Engineer: The target is the alpha subunit of phenylalanyl-tRNA synthetase from Cytophagales, possibly just one domain of it: MKKDINFPQIEDVFVSVVKDDEGWKVYLLNRTDKSLETVMVTSKGYGVKDGKEQKTSVLRHMMPKIEAGEYALVEPIAEEVFHLNNEYWVSFFIDGQLYDKKYIFVPETIIKENLSFIPELKLQGVLHQ

The starting nanobody, numbered sequentially along its chain, is: DVQLQESGGGLVQAGGSLRLSCAASGSVDDFNSMGWWRQAPGKEREFVARIFAGGYTLLADSVKGRFTISIDSAENTLALQMNRLKPEDTAVYYCFARTTTRYWGQGTQVTVSS

Analyst: Every structure and binding outcome here is a prediction from a modelled interface, not a measurement.

Engineer: The binder's T100, in CDR3, has no steady contact with the target. How does T100E change binding?

Analyst: It is predicted to erode binding, so the starting design remains the parent. E100 makes no steady contact either, which leaves the drop unexplained. One possibility is that extra negative charge is unwelcome on a loop that also engages the target's acidic E70.

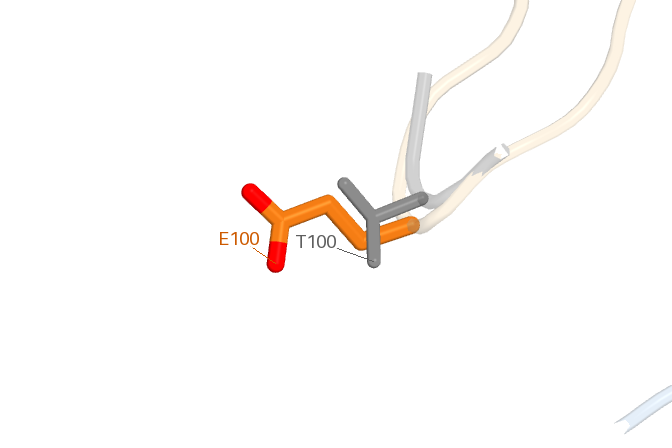
T100E, with the old side chain in gray and the new one in orange; target residues are blue in the close-ups, but none is near enough to appear here. In every panel, a dashed line is a polar contact in that particular model; some don't hold up in repeat predictions, and the text doesn't count them.

Engineer: A53 in CDR2 rests against the target's F117 and K122. Would A53V count as affinity maturation?

Analyst: Yes, predicted affinity rises, and this mutant becomes the parent. V53 sits against the target's F117 and P119. Elsewhere, the binder's N32 gains contact with the target's E120, and its R98 with the target's Y71. The branched valine probably fills the nonpolar patch between the phenylalanine and proline rings better than a lone methyl group does.

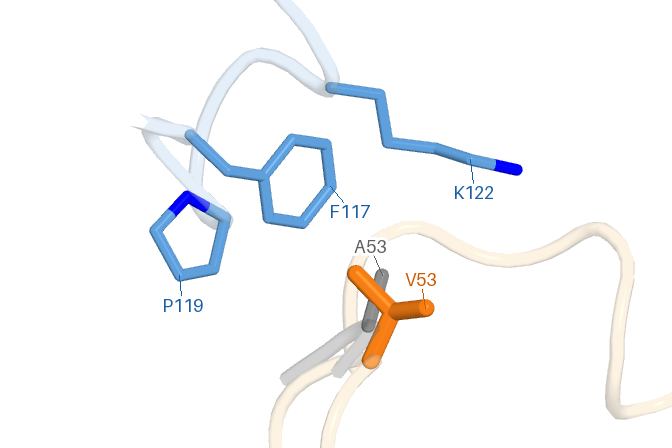
A53V beside the target's F117, P119 and K122.

Engineer: N32 in CDR1 hydrogen-bonds to the backbone of the target's E120 and lies against E120 and K122. Does N32I give better affinity than the parent has?

Analyst: No, predicted affinity is far poorer. I32 touches the same two residues, but the hydrogen bond is gone, and the binder's R98 no longer leans on the target's Y71. Isoleucine is close to asparagine in size, so the likely problem is that it covers a polar backbone group without offering it a partner.

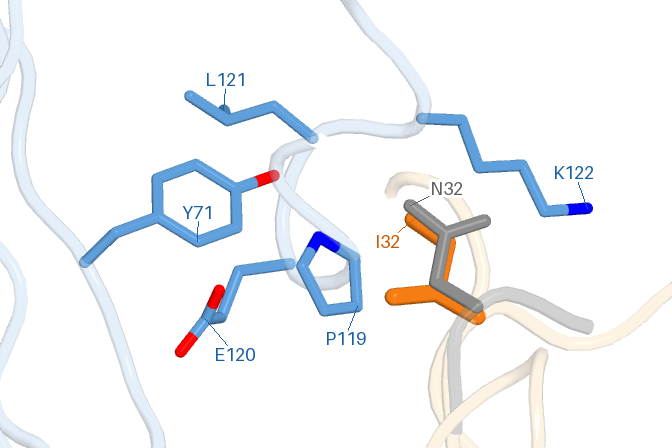
N32I with the target's Y71, P119, E120, L121 and K122.

Engineer: R98 in CDR3 forms a salt bridge with the target's E70, and both hydrogen-bonds to and rests on its Y71. Does R98W reduce binding?

Analyst: Yes, the predicted reduction is large. The mutant has no reliable binding pose, so there are no new contacts to describe. Tryptophan is bulky and uncharged, and losing the charge pairing with E70 is a plausible cause.

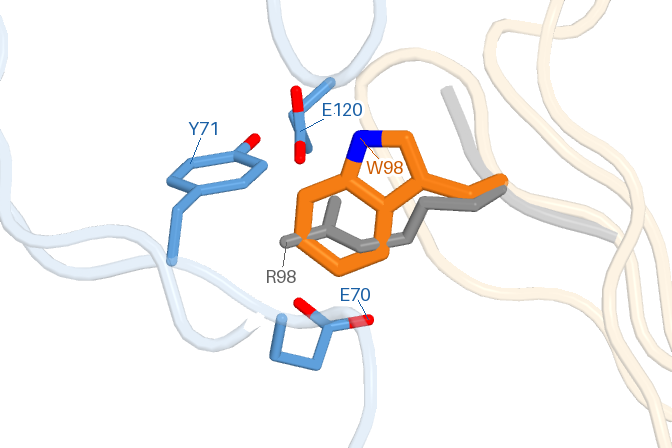
R98W laid onto the parent's pose, with the target's E70, Y71 and E120.

Engineer: D30 in CDR1 hydrogen-bonds through its backbone to the target's K122. Should D30S be avoided?

Analyst: Not necessarily; it is predicted to be about neutral, and the parent keeps D30. S30 makes the same bond. Because that bond comes from the main chain, the side chain's charge seems to matter little, even near a lysine.

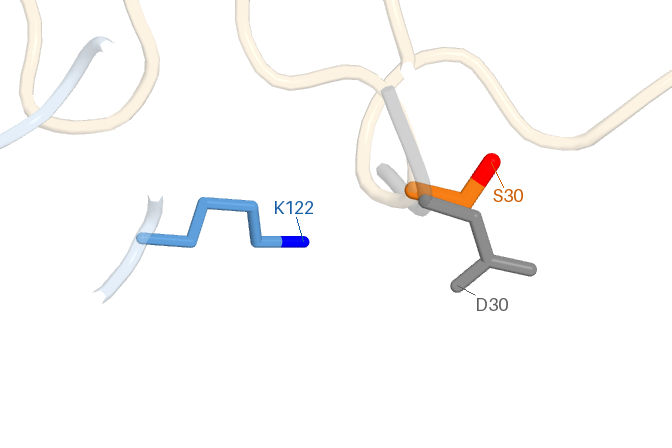
D30S next to the target's K122.

Engineer: V53 contacts the target's F117 and P119, while T99 in CDR3 only grazes its Y71. What does V53A+T99D do to binding?

Analyst: Predicted binding falls sharply. A53 touches only the target's K122, and D99 has no steady contact. Going back to alanine gives up the nonpolar packing that came with valine, and the aspartate adds negative charge to the loop facing E70. Both may hurt, but T99D is not isolated, so its share is unknown.

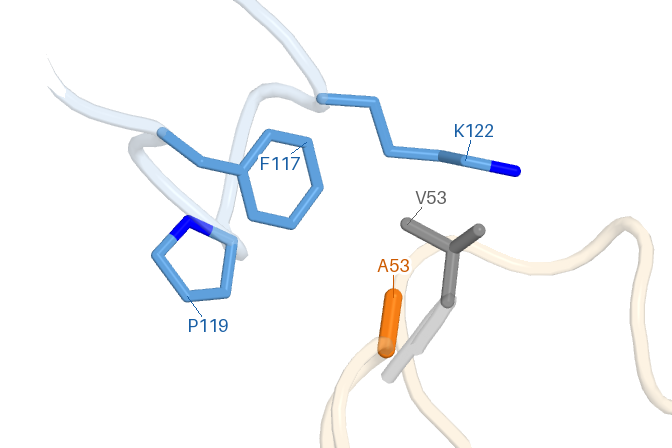
The V53A edit with the target's F117, P119 and K122.

Engineer: D29 in CDR1 just brushes the target's K122, and R98 engages its E70 and Y71. Would D29S+R98Q mature affinity?

Analyst: No, predicted affinity is far lower, and no dependable pose emerges. Glutamine can hydrogen-bond but cannot form a salt bridge. Given the result for R98W, I suspect the missing arginine, although this pair cannot rule out a cost from D29S.

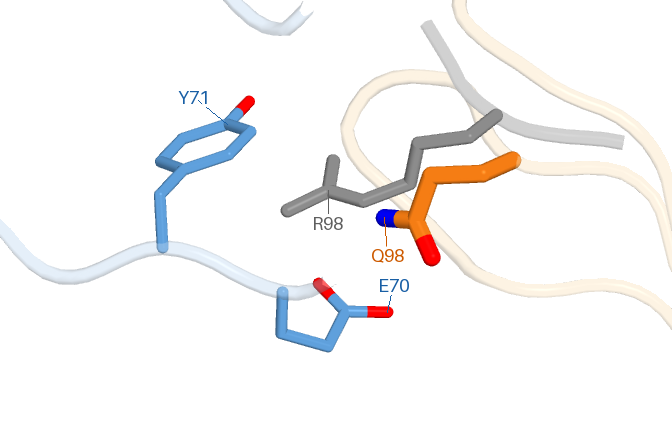
The R98Q edit with the target's E70 and Y71.

Engineer: Y56 in CDR2 makes only glancing contact with the target's R31 in the parent. Does Y56L improve affinity?

Analyst: Yes, the predicted affinity is better, so the parent now carries A53V+Y56L. L56 settles against R31, while the binder's L58 loses contact with the target's T32. Arginine has a hydrocarbon stem beneath its charged tip, and leucine may fit along it more snugly than the larger, flat tyrosine ring.

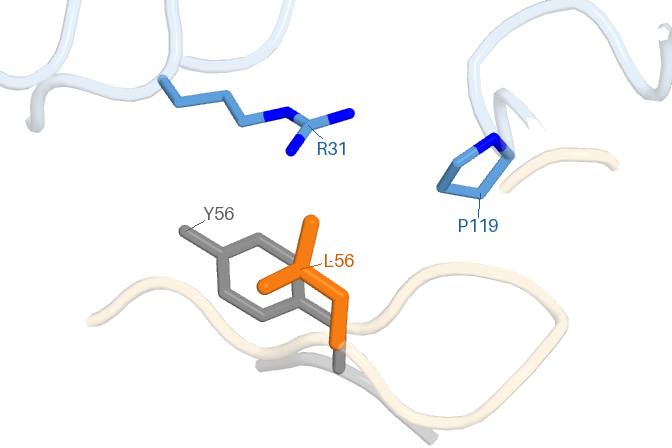
Y56L with the target's R31 and P119.

Engineer: D30 still has its backbone hydrogen bond to the target's K122. Does D30N weaken binding?

Analyst: No, predicted binding holds about level, and the parent is unchanged. N30 keeps the bond, just as serine does. With three small polar residues behaving alike, this position appears to contribute mainly through its backbone.

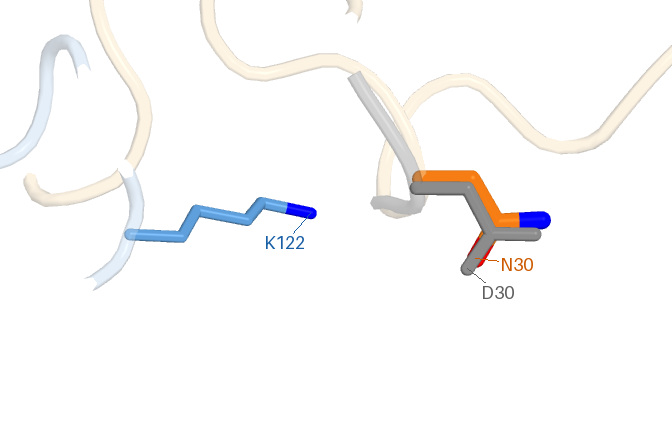
D30N next to the target's K122.

Engineer: F52 in CDR2 lies across the target's G69, P119 and E120. Is F52S an edit to avoid?

Analyst: Yes, predicted binding drops steeply, and the mutant finds no convincing pose. Glycine and proline offer surfaces that a flat ring can cover closely. Serine is probably much too small to span them, leaving a gap in the interface.

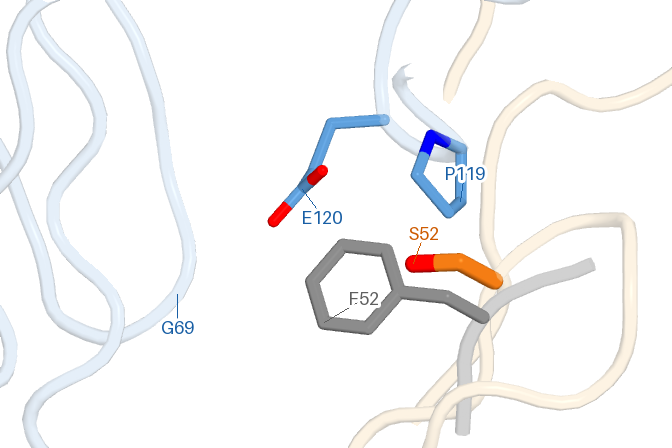
F52S with the target's G69, P119 and E120.

Engineer: F96 in CDR3 is only just in contact with the target's E70. What is the effect of F96Y?

Analyst: Weaker predicted binding, so it is not kept. Y96 does hydrogen-bond to E70, and the binder's R98 gains a hydrogen bond to the target's Y71. However, R98 loses its packing against E70, and the binder's R50 loses a hydrogen bond to the backbone of the target's G69. The added hydroxyl may disturb the arrangement around E70, which already has arginine partners. A new hydrogen bond need not be a net gain.

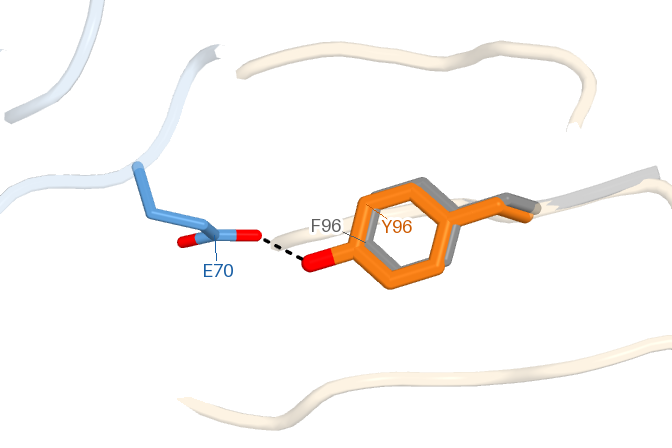
F96Y beside the target's E70.

Engineer: F52 covers the target's G69, P119 and E120, and R102 in CDR3 forms a salt bridge with its E70. Would F52Y+R102K be an affinity-maturing change?

Analyst: Yes, it is predicted to mature affinity, and both edits join A53V+Y56L in the parent. Y52 keeps the ring's contacts and adds a hydrogen bond to the G69 backbone, while the binder's R50 loses its own bond there. K102 pairs with the target's E67 instead of E70. The hydroxyl may anchor the ring, and the lysine may help by spreading positive charge over a second glutamate. Since the edits come together, neither can take the credit alone.

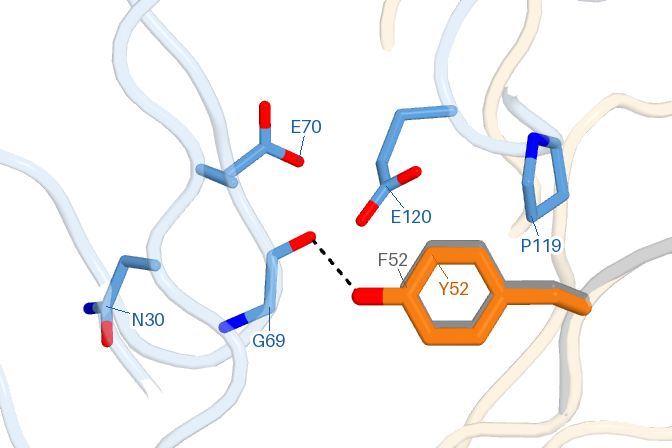
The F52Y edit with the target's N30, G69, E70, P119 and E120.

Engineer: In this parent, V53 touches the target's F117, P119 and K122. Does V53I bind better?

Analyst: No, predicted affinity is about equal, so valine stays. I53 contacts the same three residues. The patch seems to have room for the extra carbon without rewarding it.

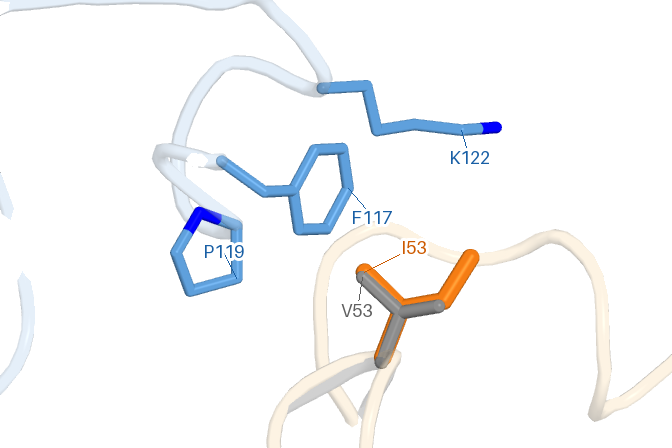
V53I with the target's F117, P119 and K122.

Engineer: R98 rests against the target's E70 and Y71 and keeps its salt bridge to E70. Does R98L reduce binding?

Analyst: Yes, by a wide margin in the prediction, and no trustworthy pose remains. Leucine could imitate part of arginine's stem, but not its reach or charge. Aromatic, polar and aliphatic replacements all come with loss of the pose, which points to a need for that long, positive side chain.

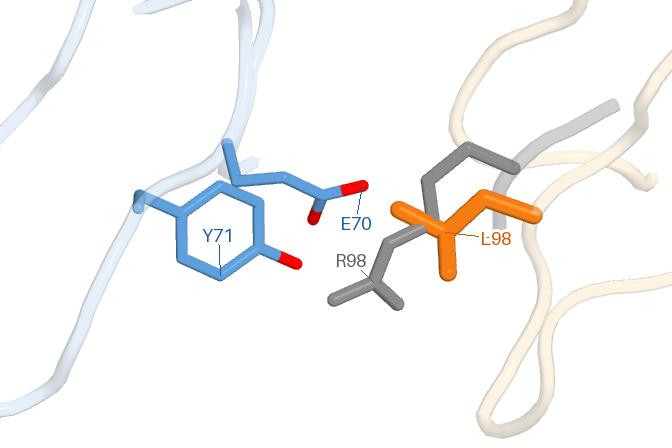
R98L with the target's E70 and Y71.

Engineer: V53 sits against the target's F117, P119 and K122, and T99 skims its Y71. Should V53D+T99Y be avoided?

Analyst: Yes, predicted binding is far weaker. D53 forms a salt bridge with K122 but leaves F117 and P119, and Y99 has no steady contact. The binder's L56 picks up the target's P119, yet its D30 loses the backbone bond to K122 and its N32 stops packing against E120. A charge probably suits this nonpolar patch poorly, even with a lysine to pair with, though T99Y may share the blame.

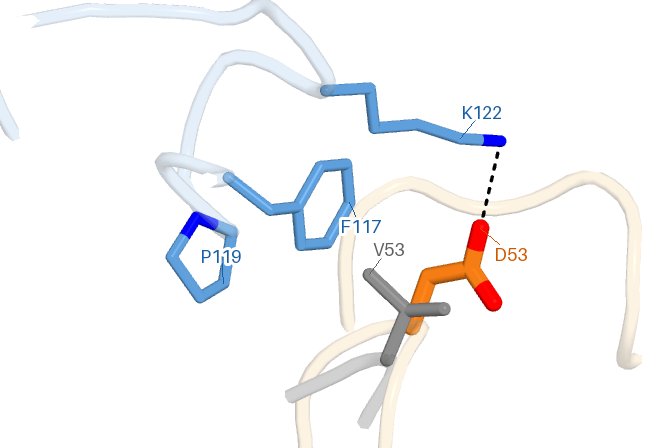
The V53D edit with the target's F117, P119 and K122.

Engineer: Which design comes out best overall?

Analyst: The parent carrying F52Y+A53V+Y56L+R102K. It has a confidently modelled interface and is predicted to bind far better than the starting design. Its sequence is: DVQLQESGGGLVQAGGSLRLSCAASGSVDDFNSMGWWRQAPGKEREFVARIYVGGLTLLADSVKGRFTISIDSAENTLALQMNRLKPEDTAVYYCFARTTTKYWGQGTQVTVSS

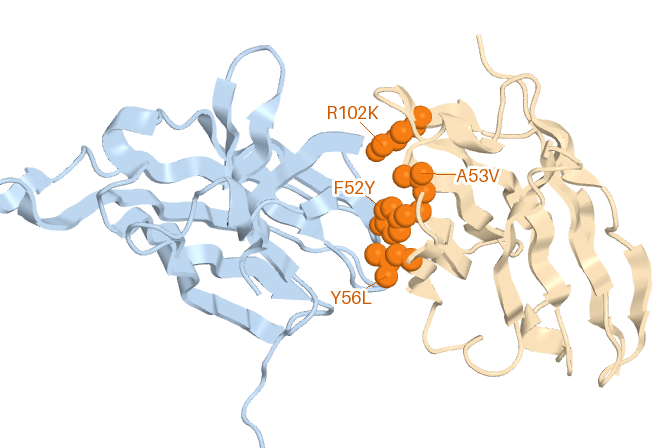
The whole final complex, with the target in pale blue, the binder in pale orange and the side chains that differ from the start as orange spheres.

Engineer: What does this target want from a binder?

Analyst: The predictions favor positive charge facing its glutamates: the binder's R98 and R50 at E70, with K102 reaching E67 in the best design. They favor an aromatic ring at binder position 52 across the target's G69, P119 and E120, valine or isoleucine at 53 against F117 and P119, and leucine over tyrosine at 56 beside R31. They also favor asparagine at 32, bonded to the E120 backbone, while position 30 accepts aspartate, serine or asparagine.

In the model, the binder's framework adds contacts from F47 to the target's D33 and A68, and from D61 to D33, and its L58 touches R31. No mutant probes those positions or R50.

The predictions argue against replacing R98 with an uncharged residue, shrinking 52 to serine, making 32 nonpolar or adding a hydroxyl at 96. More tentatively, they discourage alanine or aspartate at 53 and extra acidic residues in CDR3.